# Binding the helix-and-loop face of bacterial thioredoxin

Which surface does this binder cover? It is a mostly greasy patch of thioredoxin, a small bacterial protein that reduces disulfide bonds in other proteins. One helix and its neighboring loops supply most of the patch, and two strands add a pair of charged residues.

The target sequence: MSKSVMFFKSKSCPNCKQVEPVFNETIKHYKDNISATTVDITEDVQKAIDNGVMSVPTLIFFKDDIEVKRLTGVVPKDKIIQVIEGL

The binder is a nanobody, a single antibody domain, numbered here simply from first residue to last.

The starting design: QVQLQESGGGLVQPGGSLRLSCAASGSITSNNVVGWYRQAPGKQREPVAISFIHGLLVYAEPVKGRFTISRDNAQNKVYLQMNSLKPEDTAVYYCWLRKRGSRTISWGQGTQVTVSS

Structure prediction before any mutation:
């Protein structure tokens, strides 16, 4: 069974700058349980399109390569943890 | 399904400009992601310019600084201004739209752009 999360961002996104350090710190505590990928949509717009991304920041959570949840905008650490713990 | 029709393609010399238009059969709103793809002969269709929601614009590296995507939601139109055209820009250009809450993508029929001396 695999668990993963994709974090979609862009360089000039103020909300991404708020979420990214919170996301990175949170994932650090779960590194043995969930793999994380960060995608800059200005560098790989096709991956954003393939995953149905509408805006940044967006977190997409997967279990066995199937999307189970997505969070958009500025999200608190507790919400990210809640989603990870429910995978 | 929104139907899309491109226009404004044609033959232009290197260094020239073209403006592509895309007419939508339904409403285009700020909750739509819209954009342009292109397909050169023998190549896969590739993204050119995408307008995400909340005003975020993303351009493919080869067109950055030369192409500008815009939209007129009141007229249900999407535009691609193409300046400083190069032979490498020769392709069929497709308009593209995704509505919020839908995984379904609407594509236009395509318009040919040829950049040649």
């Amino acid at each position: 069974m695999s668990k993963s999360v994709m974090f979609f961002k862009s360089k000039s996104c103020p909300n991404c700058k708020q979420v990214e350090p919170v996301f990175n710190e949170t994932i650090k505590h779960y590194k043995d349980n969930i793999s994380a990928t960060t995608v800059d949509i200005t560098e790989d717009v096709q991956k954003a399109i393939d995953n149905g991304v509408m805006s940044v920041p967006t977190l997409i959570f997967f279990k066995d390569d199937i999307e189970v949840k997505r969070l958009t905008g500025v999200v608190p650490k507790d919400k990210i943890i809640q989603v990870i713990e429910g995978l | 399904q929104v139907q899309l029709q491109e226009s404004g393609g044609g033959l232009v010399q290197p260094g020239g400009s073209l403006r592509l238009s895309c007419a939508a059969s339904g409403s285009i709103t700020s909750n739509n992601v819209v954009g342009w793809y292109r397909q050169a002969p023998g190549k896969q269709r590739e993204p050119v310019a995408i307008s995400f929601i909340h005003g975020l614009l993303v351009y493919a590296e080869p067109v950055k600084g030369r192409f500008t995507i815009s939209r007129d939601n009141a007229q249900n139109k999407v535009y691609l201004q193409m300046n400083s055209l190069k032979p490498e820009d020769t392709a069929v250009y497709y308009c593209w739209l995704r509505k919020r809450g839908s995984r379904t993508i609407s594509w236009g029929q395509g318009t040919q752009v040829t950049v040649s001396s």

How does the starting design sit on that patch? In the model, the binder's second loop (CDR2) does much of the work. Its Phe52 lies against the target's Ile41, Val45, Ala48, Val53 and Met54. Ile50 covers Val45 and Ile49, Ile53 pairs backbone to backbone with Met54, and Leu56 and Val58 reach Ile41. From the first loop (CDR1), Val33 touches Met54. In the third loop (CDR3), Trp96 rests on Ile49, Arg98 hydrogen-bonds to the backbone of Ile49, Arg100 touches Met54, and Arg103 forms a salt bridge with Glu67 while lying near the like-charged Arg70. Two framework residues join in: Tyr37, which hydrogen-bonds to Gln46, and Pro47, which meets Val45.

Are these measured results? No: every structure here, and every gain, loss or tie, is a computed estimate, and real binding remains unknown. Each variant is compared with the template, the best design so far.

## F52M/R100N

How does predicted affinity change when CDR2 Phe52 becomes methionine and CDR3 Arg100 becomes asparagine?

Predicted affinity falls, by a large margin, and the template stays as it is. Phe52 had covered five target residues, from Ile41 to Met54, and Arg100 had touched Met54. With both replacements the model finds no reliable placement for the binder. Losing the broad aromatic ring may matter, but the pair cannot show which replacement does the harm.

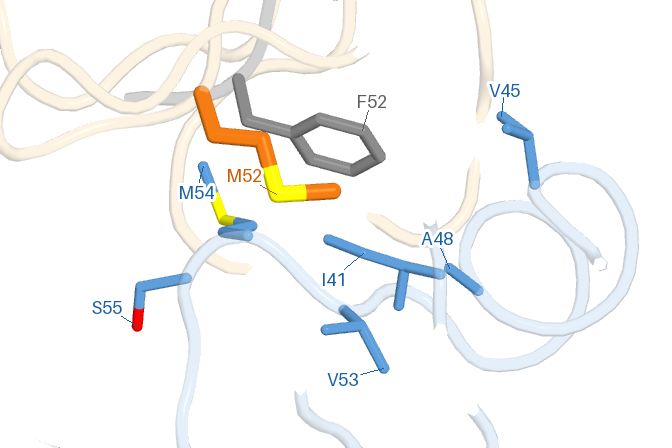
Close-up of F52M, with the old side chain gray, the new one orange and the target's residues, including Val45 and Met54, blue. Each close-up shows one of several predicted models, with close polar atoms joined by dashes; some don't hold up in repeat predictions, and the text doesn't count them.

## R103T

Hey, swapping CDR3 Arg103 for threonine: good idea or bad idea for binding?

Neither, really; predicted binding holds about steady, and the template keeps its arginine. Arg103 had a salt bridge with the target's Glu67 but also sat near Arg70, another positive charge. Thr103 makes no lasting contact. Perhaps the attraction and the repulsion roughly cancel, so losing both costs little.

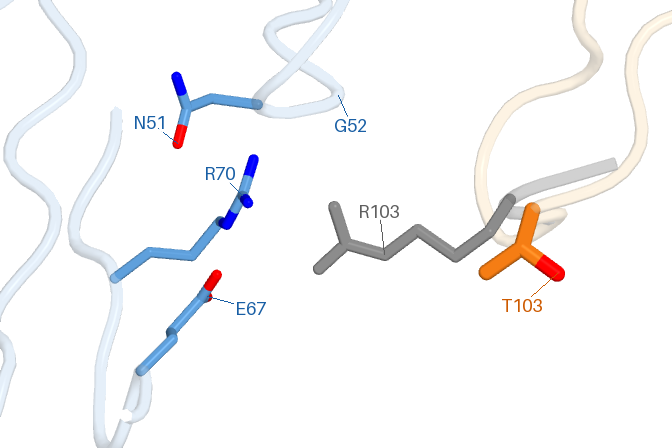
Close-up of R103T, with the target's Asn51, Gly52, Glu67 and Arg70.

## K99G

Is a template with glycine in place of CDR3 Lys99 a better binder, a worse one, or an equivalent?

A better binder, by prediction, so K99G is carried into the template. Lys99 had only a marginal contact with the target's Met54, and Gly99 has none. The contacts therefore show that little is given up, but they don't explain the gain.

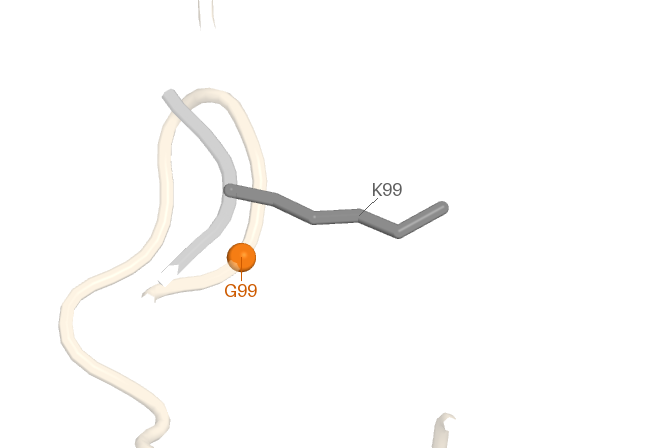
Close-up of K99G, where no target residue is close enough to be drawn.

## F52T/I53T

Are two threonines, replacing the neighboring CDR2 residues Phe52 and Ile53, likely to make the binder stickier toward the target?

No, it is likely far less sticky, and the template is unchanged. The binder moves to a different pose. Phe52 loses its greasy surroundings, and Thr52 only grazes the target's Glu67 and Arg70. Ile53 had paired with the backbone of Met54 and touched Ser55, whereas Thr53 only grazes Glu67 and Val68. Two small, polar side chains probably hold a greasy patch poorly, though their separate shares are unknown.

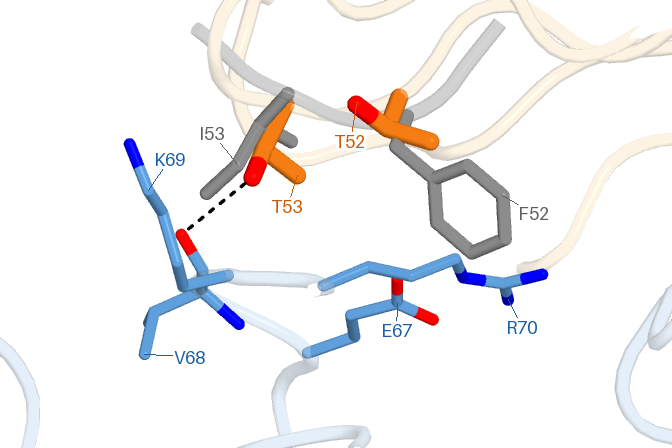
Close-up of F52T/I53T, the old binder laid onto the new pose, with the target's Glu67, Val68, Lys69 and Arg70.

## V33W

Does tryptophan in place of CDR1 Val33 make this a better binder?

No, a far worse one by prediction, and valine stays in the template. Val33 is a modest side chain resting on the target's Met54. With Trp33, the model no longer settles on a trustworthy pose. Tryptophan is also greasy, so its much greater bulk is the likelier problem.

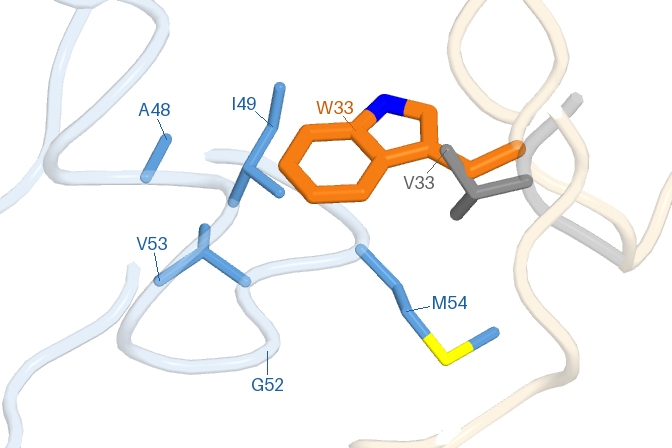
Close-up of V33W, with the target's Ala48, Ile49, Gly52, Val53 and Met54.

## I50R/V58P

How does predicted affinity respond when two CDR2 residues change together, Ile50 to arginine and Val58 to proline?

Predicted affinity drops steeply, and neither replacement is kept. Ile50 had covered the target's Val45 and Ile49, while Val58 had touched Ile41, Thr42 and Val45. The variant has no dependable pose, so neither set of contacts can be counted on. A positive charge facing greasy residues is a plausible cause, but the proline could be equally to blame.

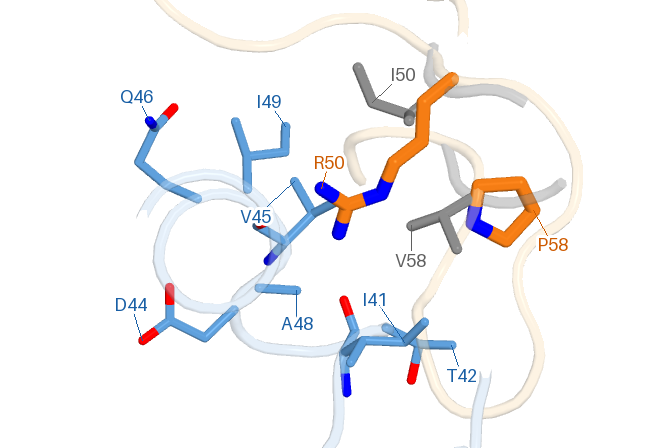
Close-up of I50R/V58P, the variant laid onto the earlier design's pose, with target residues including Ile41, Val45 and Ile49.

## V33A/I50K

Hey, trimming CDR1 Val33 to alanine while putting lysine at CDR2 position 50: good or bad for binding?

Bad idea; predicted binding falls a long way, and the template stands. Val33 had rested on the target's Met54, and Ile50 on Val45 and Ile49. Once again the model cannot place the binder with confidence. Lysine brings a charge to a greasy site, which may hurt, but the smaller alanine changes at the same time and the two effects can't be separated.

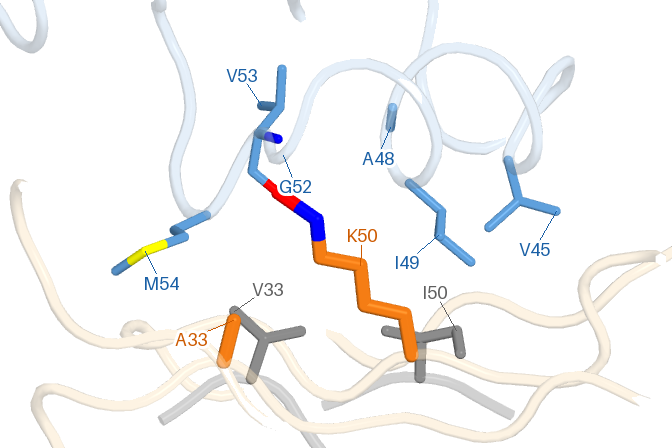
Close-up of V33A/I50K, with target residues including Val45, Ile49 and Met54.

## F52G

With CDR2 Phe52 cut back to glycine and nothing else altered, is the result a better binder, a worse one, or an equivalent?

A much worse binder, by prediction, so the template keeps Phe52. This variant isolates the position. The phenylalanine ring had met the target's Ile41, Val45, Ala48, Val53 and Met54; glycine has no side chain to do so, and the predicted pose becomes unreliable. The loss of that greasy contact is the natural inference.

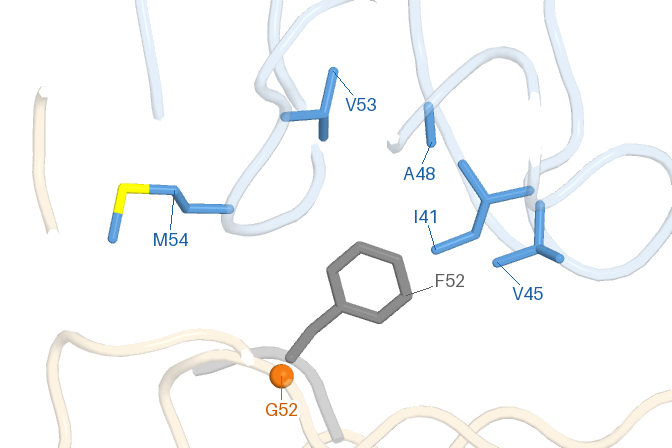
Close-up of F52G, the variant laid onto the earlier design's pose, with the target's Ile41, Val45, Ala48, Val53 and Met54.

## R103I

Is isoleucine, a greasy residue, likely to make the binder stickier when it replaces CDR3 Arg103?

No, stickiness is likely about unchanged, and the template keeps arginine. The salt bridge to the target's Glu67 disappears, as does the crowding with Arg70, and Ile103 finds no steady contact of its own. Threonine gave the same result here, which suggests that the salt bridge adds little on balance.

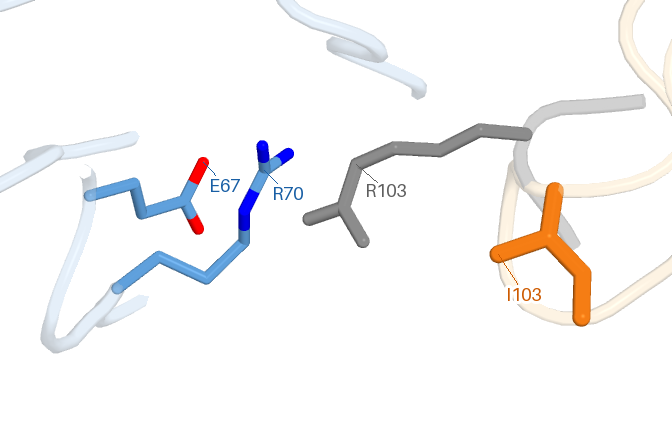
Close-up of R103I, with the target's Glu67 and Arg70.

## I50L

Does leucine, an equally greasy residue of a different shape, make a better binder when it replaces CDR2 Ile50?

No, a worse one by prediction, though this is not one of the large losses. Isoleucine stays in the template. It had touched both Val45 and Ile49 of the target, while Leu50 keeps only Ile49. The lost contact with Val45 is a reasonable explanation, and it suggests that shape matters here as well as greasiness.

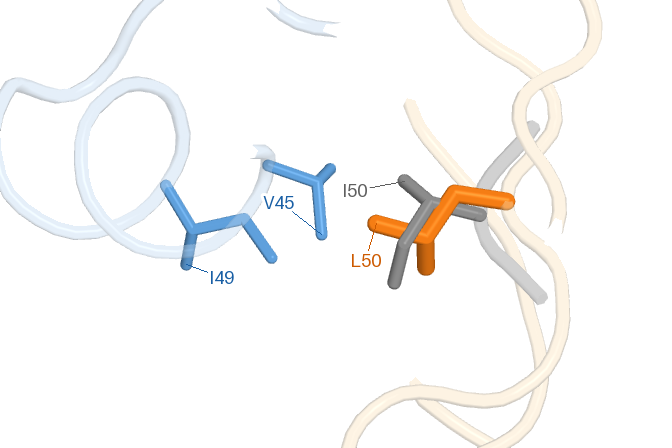
Close-up of I50L, with the target's Val45 and Ile49.

## F52I/L56F

What happens to predicted affinity when CDR2 Phe52 becomes isoleucine and Leu56, in the same loop, becomes phenylalanine?

Predicted affinity falls far below the template's, which is left alone. Phe52 had its five greasy partners on the target, and Leu56 had touched Ile41. The variant has no pose worth trusting. An aromatic ring at 56 evidently does not make up for losing the one at 52, though the pair leaves their individual effects open.

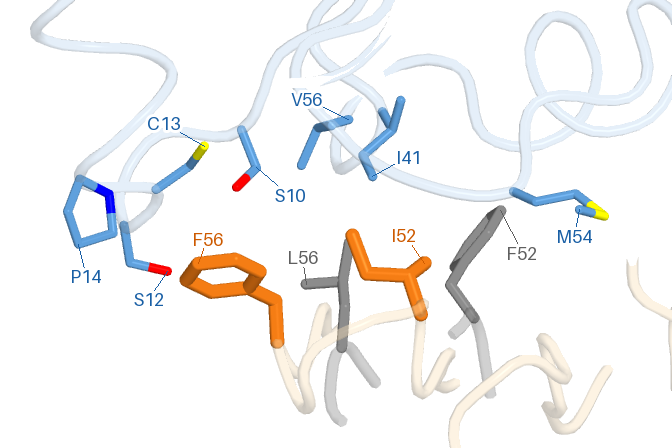
Close-up of F52I/L56F, with target residues including Cys13, Ile41 and Met54.

## R98V

Hey, giving up CDR3 Arg98 for valine: good idea or bad idea?

Bad idea; predicted binding drops sharply, and arginine stays in the template. The side chain of Arg98 had hydrogen-bonded to the backbone of the target's Ile49 and lain against Ile49 and Gly52. Valine's side chain cannot form that hydrogen bond, which probably accounts for much of the loss. No confident arrangement replaces it.

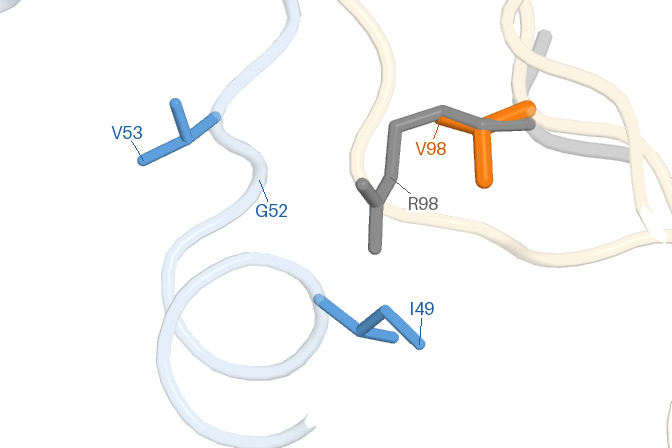
Close-up of R98V, with the target's Ile49, Gly52 and Val53.

## I53L/G101A

Taken together, do leucine for CDR2 Ile53 and alanine for CDR3 Gly101 give a better binder, a worse one, or an equivalent?

A better binder, by prediction, and both replacements enter the template. Leu53 keeps the backbone pairing with the target's Met54 and the contacts with Met54 and Ser55. Position 101 touches nothing steadily before or after. Elsewhere, the binder's Arg98 gains a contact with Met54. Which replacement brings the improvement cannot be told from this pair.

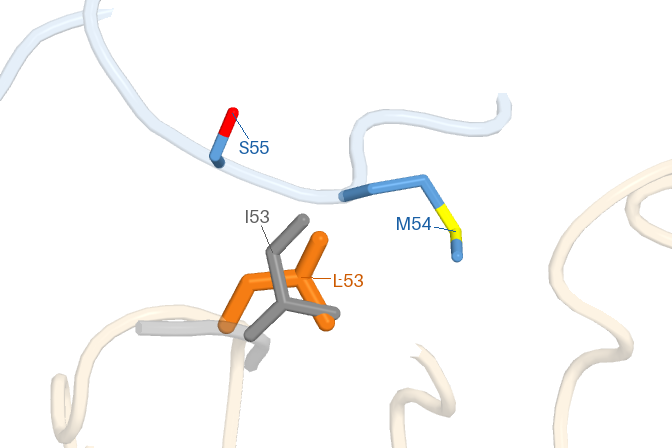
Close-up of I53L, with the target's Met54 and Ser55.

## H54F

Is phenylalanine in place of CDR2 His54 likely to make the binder stickier toward the target?

No, it is likely about as sticky as before, and histidine remains in the template. His54 had only a glancing contact with the target's Ser55, and Phe54 makes a fuller one. Yet a greasy ring against a small polar serine may have little to gain.

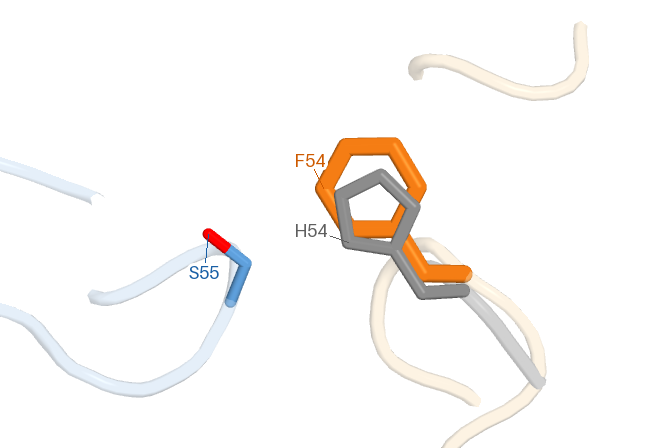
Close-up of H54F, with the target's Ser55.

## I50V

Does valine, slightly smaller than isoleucine, make a better binder at CDR2 position 50?

Yes, by prediction it does, and Val50 joins the template. It still touches the target's Val45 and Ile49, the pair that Ile50 covered. Around it, the binder's Pro47 gains Gln46, while Leu53 loses Ser55. A compact, greasy side chain seems to suit this spot, though the contacts alone don't fully explain the gain.

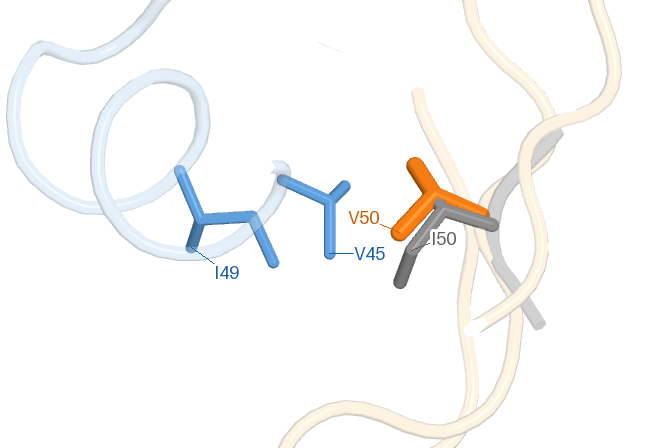
Close-up of I50V, with the target's Val45 and Ile49.

## L53I

How does predicted affinity change when CDR2 Leu53 is turned back into isoleucine?

Predicted affinity falls, plainly but not drastically, so leucine stays. Ile53 keeps the backbone pairing with the target's Met54 and even regains Ser55, so the contacts don't account for the loss. Because this replacement stands alone, it does favor leucine over isoleucine at 53 in this template.

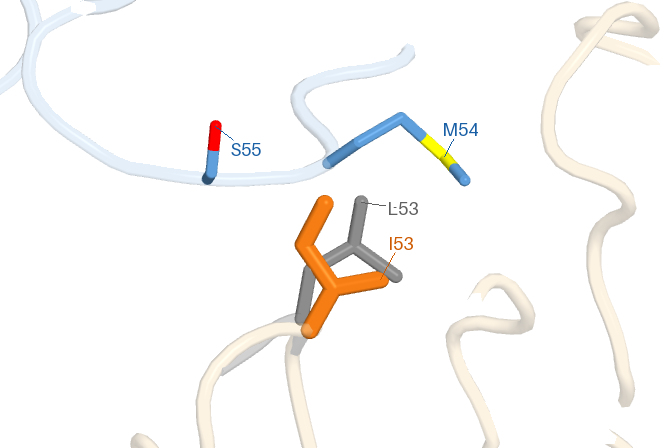
Close-up of L53I, with the target's Met54 and Ser55.

## The design that emerges

Which design is best overall? It is the template carrying K99G, I53L, G101A and I50V, predicted to bind far better than the starting design, through a confidently modelled interface.

The final design: QVQLQESGGGLVQPGGSLRLSCAASGSITSNNVVGWYRQAPGKQREPVAVSFLHGLLVYAEPVKGRFTISRDNAQNKVYLQMNSLKPEDTAVYYCWLRGRASRTISWGQGTQVTVSS

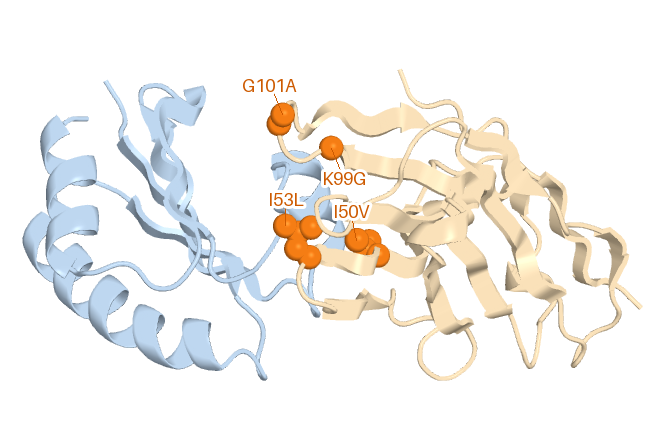
The whole final complex, with the target pale blue, the binder pale orange and the side chains that differ from the start shown as orange spheres.

## What this target wants from a binder

Which positions carry the interface? The predictions favor a greasy CDR2 centered on Phe52. Glycine there, tested alone, is a large predicted loss, and methionine, threonine and isoleucine fail too, though each came with a second replacement. Position 50 favors a compact, branched side chain: valine over isoleucine, and isoleucine over leucine. Position 53 favors leucine over isoleucine.

Where does polarity help? Arg98 is the clear case, with its hydrogen bond to the target's Ile49 backbone. The salt bridge from Arg103 to Glu67 looks dispensable, since threonine and isoleucine do about as well.

What is best avoided? Tryptophan at 33, where valine fits, and the loss of Arg98. Charges at 50 are suspect, but they were only tried alongside other changes.

What stays open? Glycine at 99 is favored without a clear reason, and alanine at 101 has no separate test. Position 54 tolerates histidine or phenylalanine. Leu56, Val58 and Arg100 changed only in pairs, while Tyr37, Pro47 and Trp96 were never varied, so their importance rests on modelled contacts alone.